# Exploring a nanobody interface with an ArsR family regulator

Our target was an ArsR family transcriptional regulator from the Terrabacteria group.

Target sequence: MDTTTFSALSEPTRLRIVELLLDGSLTVGDIADRLHIRQPQASKHLRTLLESGLVEVQAAANRRHYKLRPEPLQAMDAWLDDYRKMWEGRYDKLDDYLQQLKEREHQQNDNLGGMSSGEQNDV

Starting nanobody, numbered sequentially along the chain: QVQLQESGGGLVQPGGSLRLSCAASGDTDNIALLGWYRQSPGKQRELVATIASNGRTYHVYSVKGRFTISRENAKNAWYLQMNSLKPEDTGVYYCHADLWDNSDSWGQGTQVTVSS

Structure prediction before any mutation:
């Protein structure tokens, strides 16, 4: 997992540029117009995004077109997925323990009600 | 602004190789995209290959696998390695720099002739 992707996306304007490029390639003029910023500002952000590997540039129709590279975002997604799996495993063990505690309380307290298998979806 | 000077052109037999060089001077750190273009007799100038400031390359289909664009480390020089040359590759080859300030520069060109 490359921290360069996180660093490049931590600036709000660069995040908006990435979101614009999800729909296809754009020129610097298109990006500047859509974000209501000046072209030199857009160019600075695009330079950072290109150097980070999040975007690529192509020559087309006498202009530079920028498009998103999916690979860095796919790597970030895979990294987050590993963390989700780790937390799901810990949540399952906690849920099993809480079920055991509820069943012990039911048997001791002579309660008529209560869901012995209740789950909370609080994550 | 940048100034560009091509070199390395010449006459070569089909199947031969040449390496073109593009030397840049001026505001070379501001180059966003450097490209090689070629112009065959009677045709429009066409893109051959590009290399971006981050090192990523692109080659048009007709030269893919035969030509390789590259950049020399620690220098303001770019190359086009041309292998397996064909008569169709004959033309004037130009270096082009597209800068982050949206200006651009062309070299004067170098002749490549692939004779049967």
């Amino acid at each position: 997992m490359d921290t360069t992707t996180f660093s490049a996306l931590s600036e709000p304007t660069r995040l908006r540029i990435v979101e614009l490029l999800l729909d296809g390639s754009l020129t610097v003029g298109d990006i500047a117009d859509r974000l209501h910023i000046r072209q030199p500002q857009a160019s600075k952000h695009l330079r950072t995004l290109l150097e980070s590997g999040l975007v690529e540039v192509q020559a087309a129709a006498n202009r530079r077109h920028y498009k998103l590279r999916p690979e860095p975002l796919q790597a970030m997604d895979a990294w987050l997925d590993d963390y989700r799996k780790m937390w799901e495993g810990r949540y399952d063990k906690l849920d099993d323990y809480l079920q055991q505690l509820k069943e012990r309380e039911h048997q001791q307290n002579d309660n008529l009600g209560g869901m012995s298998s209740g789950e909370q979806n609080d994550v | 602004q940048v100034q560009l000077q091509e070199s390395g052109g010449g006459l070569v037999q089909p199947g031969g190789s040449l390496r073109l060089s593009c030397a840049a001077s001026g505001d070379t750190d501001n180059i966003a995209l450097l490209g090689w273009y070629r112009q065959s007799p009677g045709k429009q100038r066409e893109l051959v290959a590009t290399i971006a400031s981050n090192g990523r390359t692109y080659h048009v289909y007709s030269v893919k696998g035969r030509f390789t664009i590259s950049r020399e480390n620690a220098k303001n020089a770019w190359y086009l390695q041309m292998n397996s040359l064909k008569p169709e590759d004959t033309g004037v080859y130009y270096c082009h720099a597209d800068l982050w300030d949206n200006s651009d520069s062309w070299g004067q060109g170098t002749q490549v002739t692939v004779s049967s």

Everything you will learn here about structures and binding came from computational prediction, not from measurement.

## 1. L33F and L99F

The L33F and L99F variant was predicted to fall far short of the current lead, our starting nanobody. In CDR1, L33 had nestled against the target's V57, A59 and R64, while the backbone of L99, in CDR3, hydrogen-bonded to R64. With both phenylalanines present, no reliable binding arrangement emerged. The rings may have been too bulky, but we could not blame either individually.

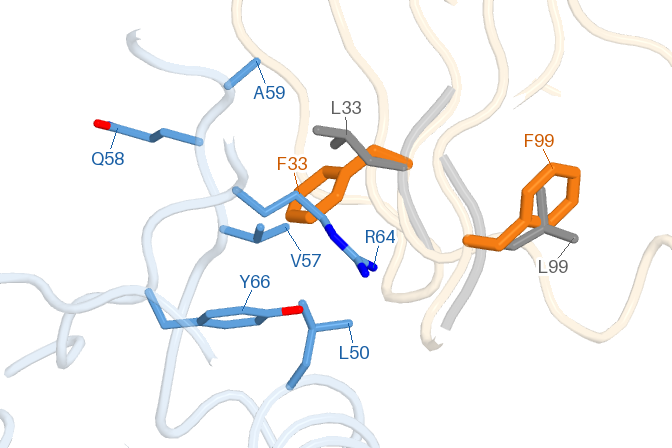
L33F and L99F overlaid on the earlier pose near target V57, A59 and R64, with old side chains gray, new ones orange and target residues blue. The close-ups each come from a single predicted structure, whose polar contacts are dashed; some don't hold up in repeat predictions, and the text doesn't count them.

## 2. D98E

Next came D98E, and its predicted binding was much weaker than the current lead's. This CDR3 aspartate had rested against the target's R64 and formed a salt bridge with it. Glutamate kept the charge and added just one methylene, yet the nanobody could no longer be placed with confidence. Apparently, the right charge was not enough.

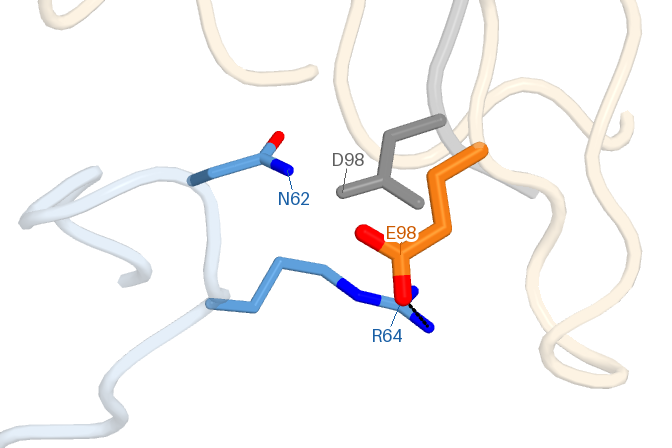
D98E beside target N62 and R64.

## 3. A32G

When A32G was modeled, the complex was greatly destabilized. The methyl group of A32, in CDR1, had leaned on the target's R64, and the glycine variant found no dependable pose. Glycine both removes that group and frees the backbone, so lost packing or a looser loop could have been responsible.

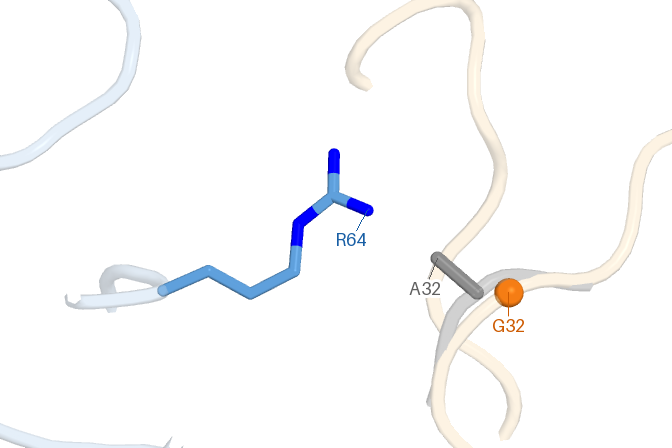
A32G superimposed on the earlier pose next to target R64.

## 4. R56M

With R56M installed, the nanobody was predicted to be a better binder. In CDR2, R56 had made a salt bridge with the target's E56, but it also pressed against the target's R69, putting two positive charges together. Methionine lay against both residues without any charge. Relieving that repulsion plausibly outweighed losing the bridge, and this variant became the current lead.

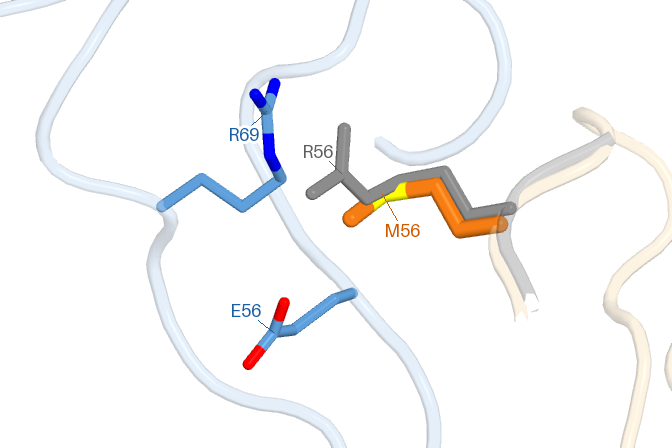
R56M with target E56 and R69.

## 5. S53W

With S53W applied, predicted binding dropped sharply. This CDR2 serine had only grazed the target's L50. You might imagine a tryptophan enlarging that hydrophobic contact, but the variant had no convincing pose. Perhaps there was too little room for an indole ring.

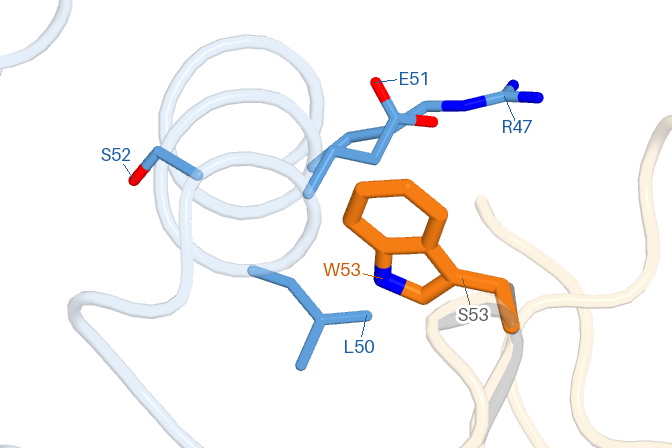
S53W overlaid on the earlier pose near target R47, L50, E51 and S52.

## 6. M56R and N102M

The variant combining M56R and N102M underperformed the current lead in the predictions. The restored arginine again sat near the target's like-charged R69, this time without a salt bridge to target E56. In CDR3, position 102 exchanged a hydrogen bond to the target's R64 for packing against target V28. Given variant 4, the arginine was a reasonable suspect, and the methionine's own effect stayed unresolved.

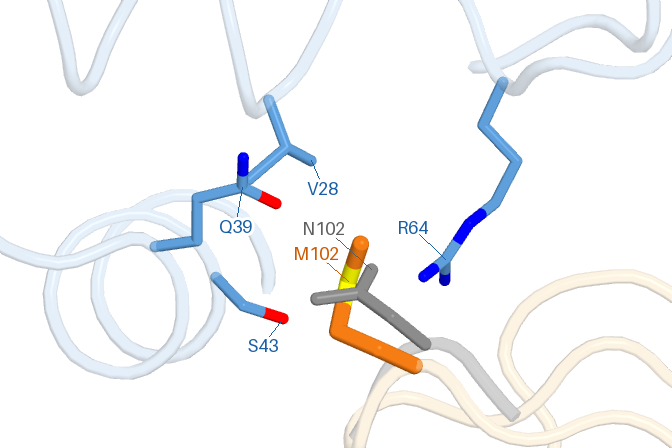
N102M among target V28, Q39, S43 and R64.

## 7. N102L

We then came to N102L, whose computed binding was stronger than the current lead's. The asparagine's hydrogen bond to the target's R64 disappeared, and leucine settled against target V28, Q39 and S43. Two of those neighbors are polar, but they also offer carbon surface, and covering it probably repaid the lost bond. L102 joined M56 in the current lead.

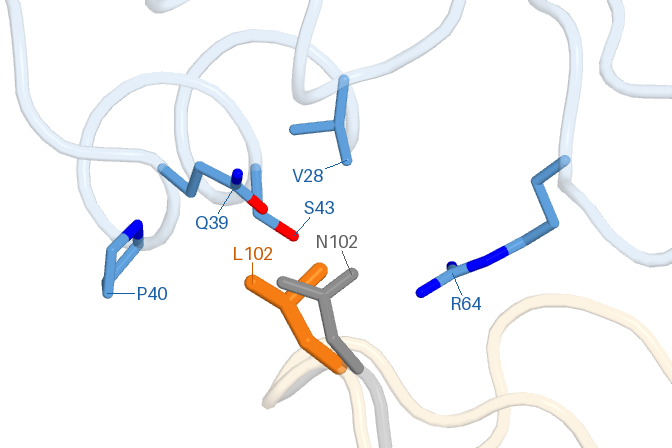
N102L surrounded by target V28, Q39, P40, S43 and R64.

## 8. W100D

Modeling W100D severely destabilized the complex. Consider what this CDR3 tryptophan had been doing: it packed against the target's L46, R47, L50 and Y66, while its backbone hydrogen-bonded to target S43. With aspartate, no trustworthy pose remained. A small, charged side chain presumably could not cover this largely hydrophobic patch, even with R47 nearby.

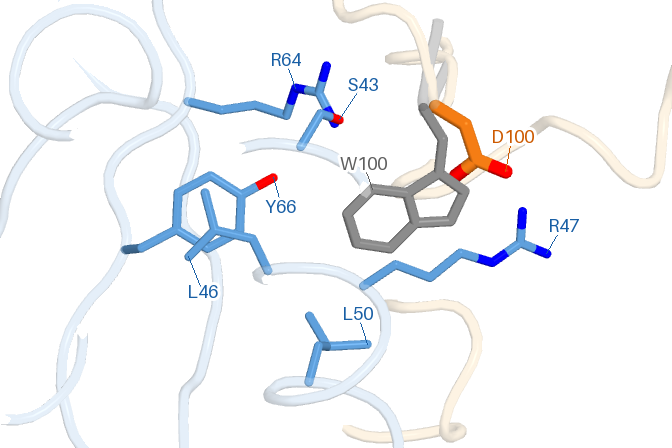
W100D placed on the earlier pose among target S43, L46, R47, L50 and Y66.

## 9. Y58W and L102F

With Y58W and L102F installed, we had a far poorer predicted binder. Both new rings kept their predecessors' partners: W58, in CDR2, lay on the target's Q58, and F102 on target V28, Q39 and S43. Elsewhere, though, the nanobody's L33 lost touch with target V57. The larger residues may have shifted the fit, although the contacts did not tell us which change mattered.

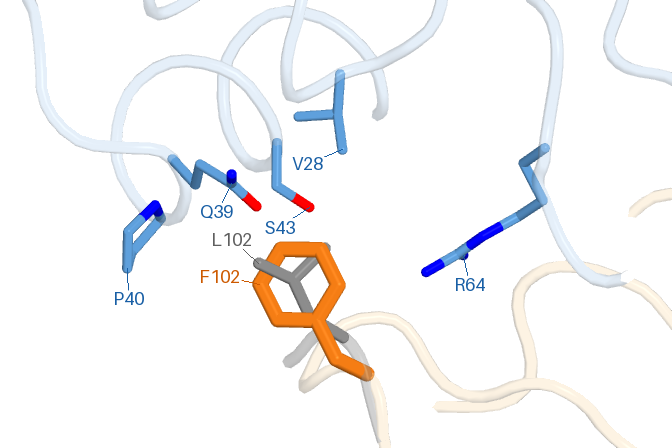
L102F near target V28, Q39, P40 and S43.

## 10. D98Y

With D98Y applied, binding was expected to be greatly reduced. Tyrosine still packed against the target's R64 but could not form the salt bridge. Notice that the damage spread: the nanobody's L33 stopped packing on R64, and L99 lost its backbone hydrogen bond to it. Together with D98E, this suggested that larger side chains here disturbed the arrangement around that arginine.

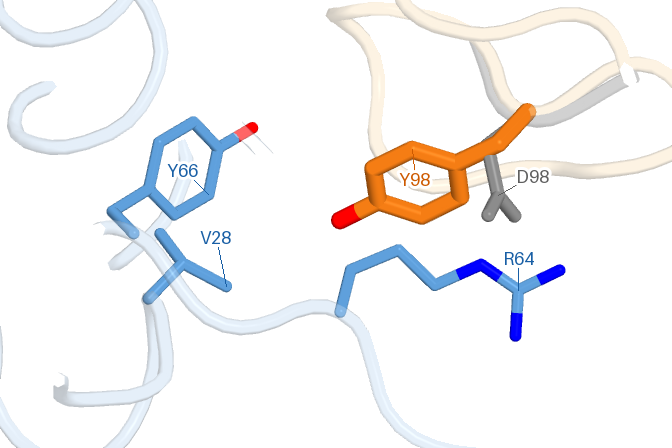
D98Y alongside target V28, R64 and Y66.

## 11. D98G and S103T

The D98G and S103T variant was predicted to outperform the current lead. Glycine gave up the salt bridge and merely brushed the target's R64. Further along CDR3, S103 had made no consistent contact, and threonine touched R64 only lightly.

These faint contacts did not explain the gain. Glycine may have relieved crowding, or threonine may have steadied the loop, but neither was tried alone. In this combination, at least, the salt bridge was dispensable, and both changes entered the current lead.

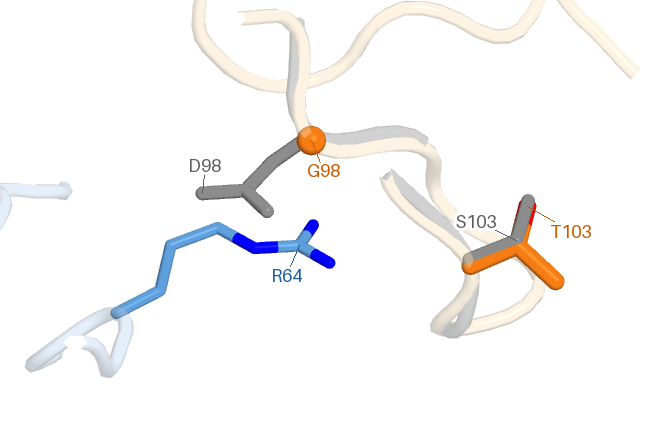
D98G and S103T near target R64.

## 12. W100D

Here W100D was assessed again, now alongside G98 and T103, and its predicted binding was far weaker than the current lead's. The tryptophan had still been covering the target's L46, R47, L50 and Y66, with its backbone bonded to target S43. Once more, aspartate left no credible pose, suggesting that the altered loop still depended on its aromatic anchor.

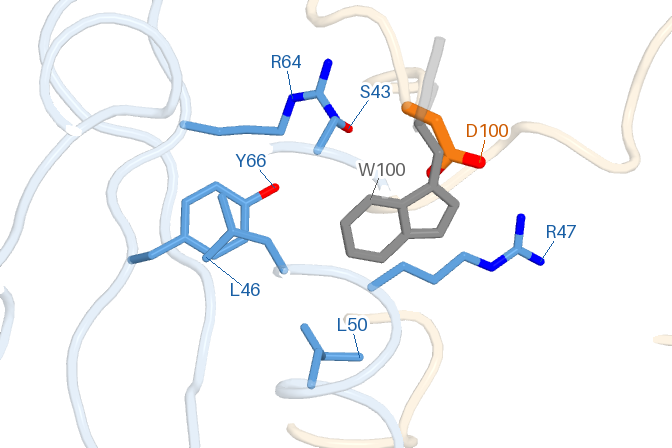
W100D superimposed on the earlier pose near target S43, L46, R47, L50 and Y66.

## 13. G98A and L99P

When G98A and L99P were modeled together, the complex became much less stable. G98 had skimmed the target's R64, and L99 had hydrogen-bonded to it through the backbone. The variant could not be positioned reliably. Proline lacks an amide hydrogen and restricts the backbone, while alanine removes glycine's freedom, so either could have distorted CDR3.

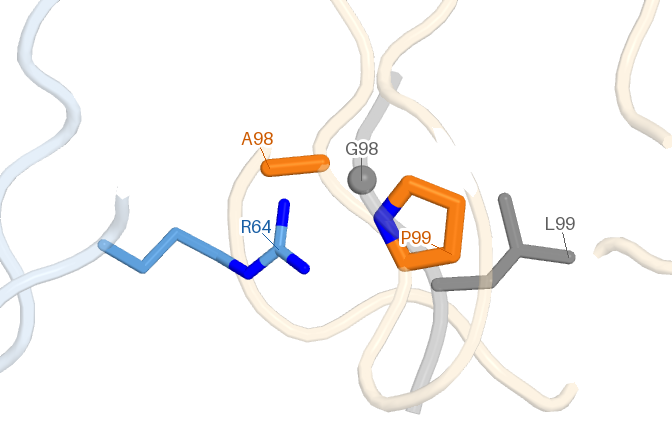
G98A and L99P beside target R64.

## 14. D29R and L102F

With D29R and L102F installed, the nanobody was predicted to be a greatly inferior binder. In CDR1, the backbone of D29 had hydrogen-bonded to the target's R47, and L102 by now contacted target P40 as well as V28, Q39 and S43. No well-defined pose survived. The new arginine might have repelled R47, or phenylalanine might have crowded its site, but we could not separate the two.

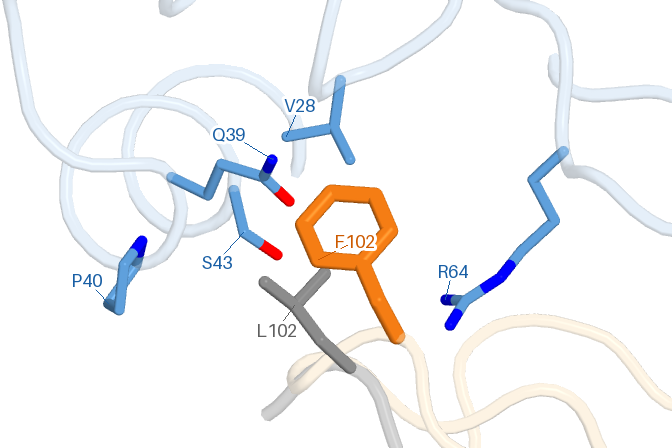
L102F overlaid on the earlier pose among target V28, Q39, P40 and S43.

## 15. Y58F

With Y58F applied, computed binding fell steeply. Removing the hydroxyl left the ring resting on the target's Q58. However, the nanobody's T50, also in CDR2, lost its hydrogen bond to that glutamine, and L102 lost contact with target P40. The hydroxyl may have helped hold the interface in register, which would also fit the result with tryptophan, though its role was not directly visible.

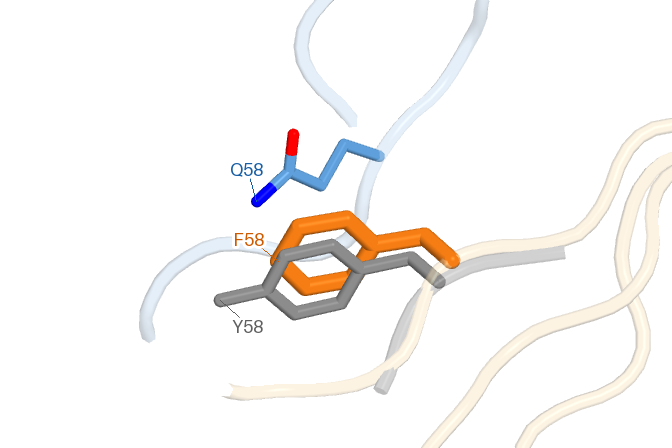
Y58F against target Q58.

## 16. M56N and G98D

The M56N and G98D variant lagged far behind the current lead in the predictions. Where methionine had packed against the target's E56 and R69, the shorter asparagine hardly reached either. Aspartate regained its packing and salt bridge with target R64, yet that did not rescue the variant. Lost packing at position 56 was a plausible contributor, although the return to aspartate may also have hurt.

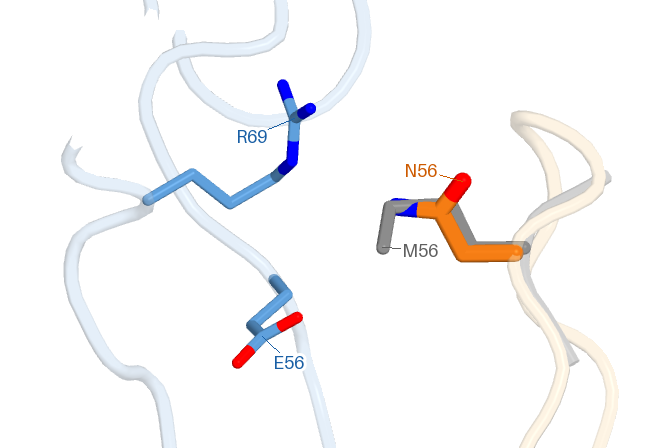
M56N near target E56 and R69.

## What the predictions favored

The best design overall was variant 11, carrying R56M, D98G, N102L and S103T. It had a confidently modeled interface and was predicted to bind far better than the starting nanobody.

Final sequence: QVQLQESGGGLVQPGGSLRLSCAASGDTDNIALLGWYRQSPGKQRELVATIASNGMTYHVYSVKGRFTISRENAKNAWYLQMNSLKPEDTGVYYCHAGLWDLTDSWGQGTQVTVSS

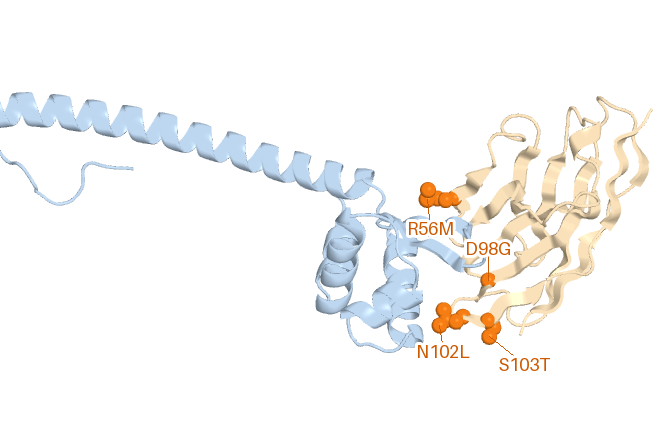
The final complex, with the target pale blue, the nanobody pale orange and side chains that differ from the start as orange spheres.

So what did this target want? The predictions favored a large aromatic anchor, W100, on the target's L46, R47, L50 and Y66. They favored leucine at nanobody position 102, against target V28, Q39, P40 and S43, and a long, uncharged methionine at position 56, across target E56 and R69. Around the target's R64, the preferred design used glycine at 98 together with threonine at 103, and retained A32, the packing of L33 and the backbone hydrogen bond from L99. The nanobody's Y58 and T50 held target Q58, while D29 and N30 hydrogen-bonded to target R47.

The predictions argued against a positive charge beside the target's R69, aspartate in place of W100, and larger side chains at nanobody positions 53 and 98. Even trimming A32 or removing the hydroxyl of Y58 was costly. Phenylalanine at 33, 99 or 102, proline at 99 and arginine at 29 appeared only in unfavorable combinations, so they remained suspects. Above all, the predictions favored well-fitted, uncharged side chains, even at the price of a salt bridge or a hydrogen bond.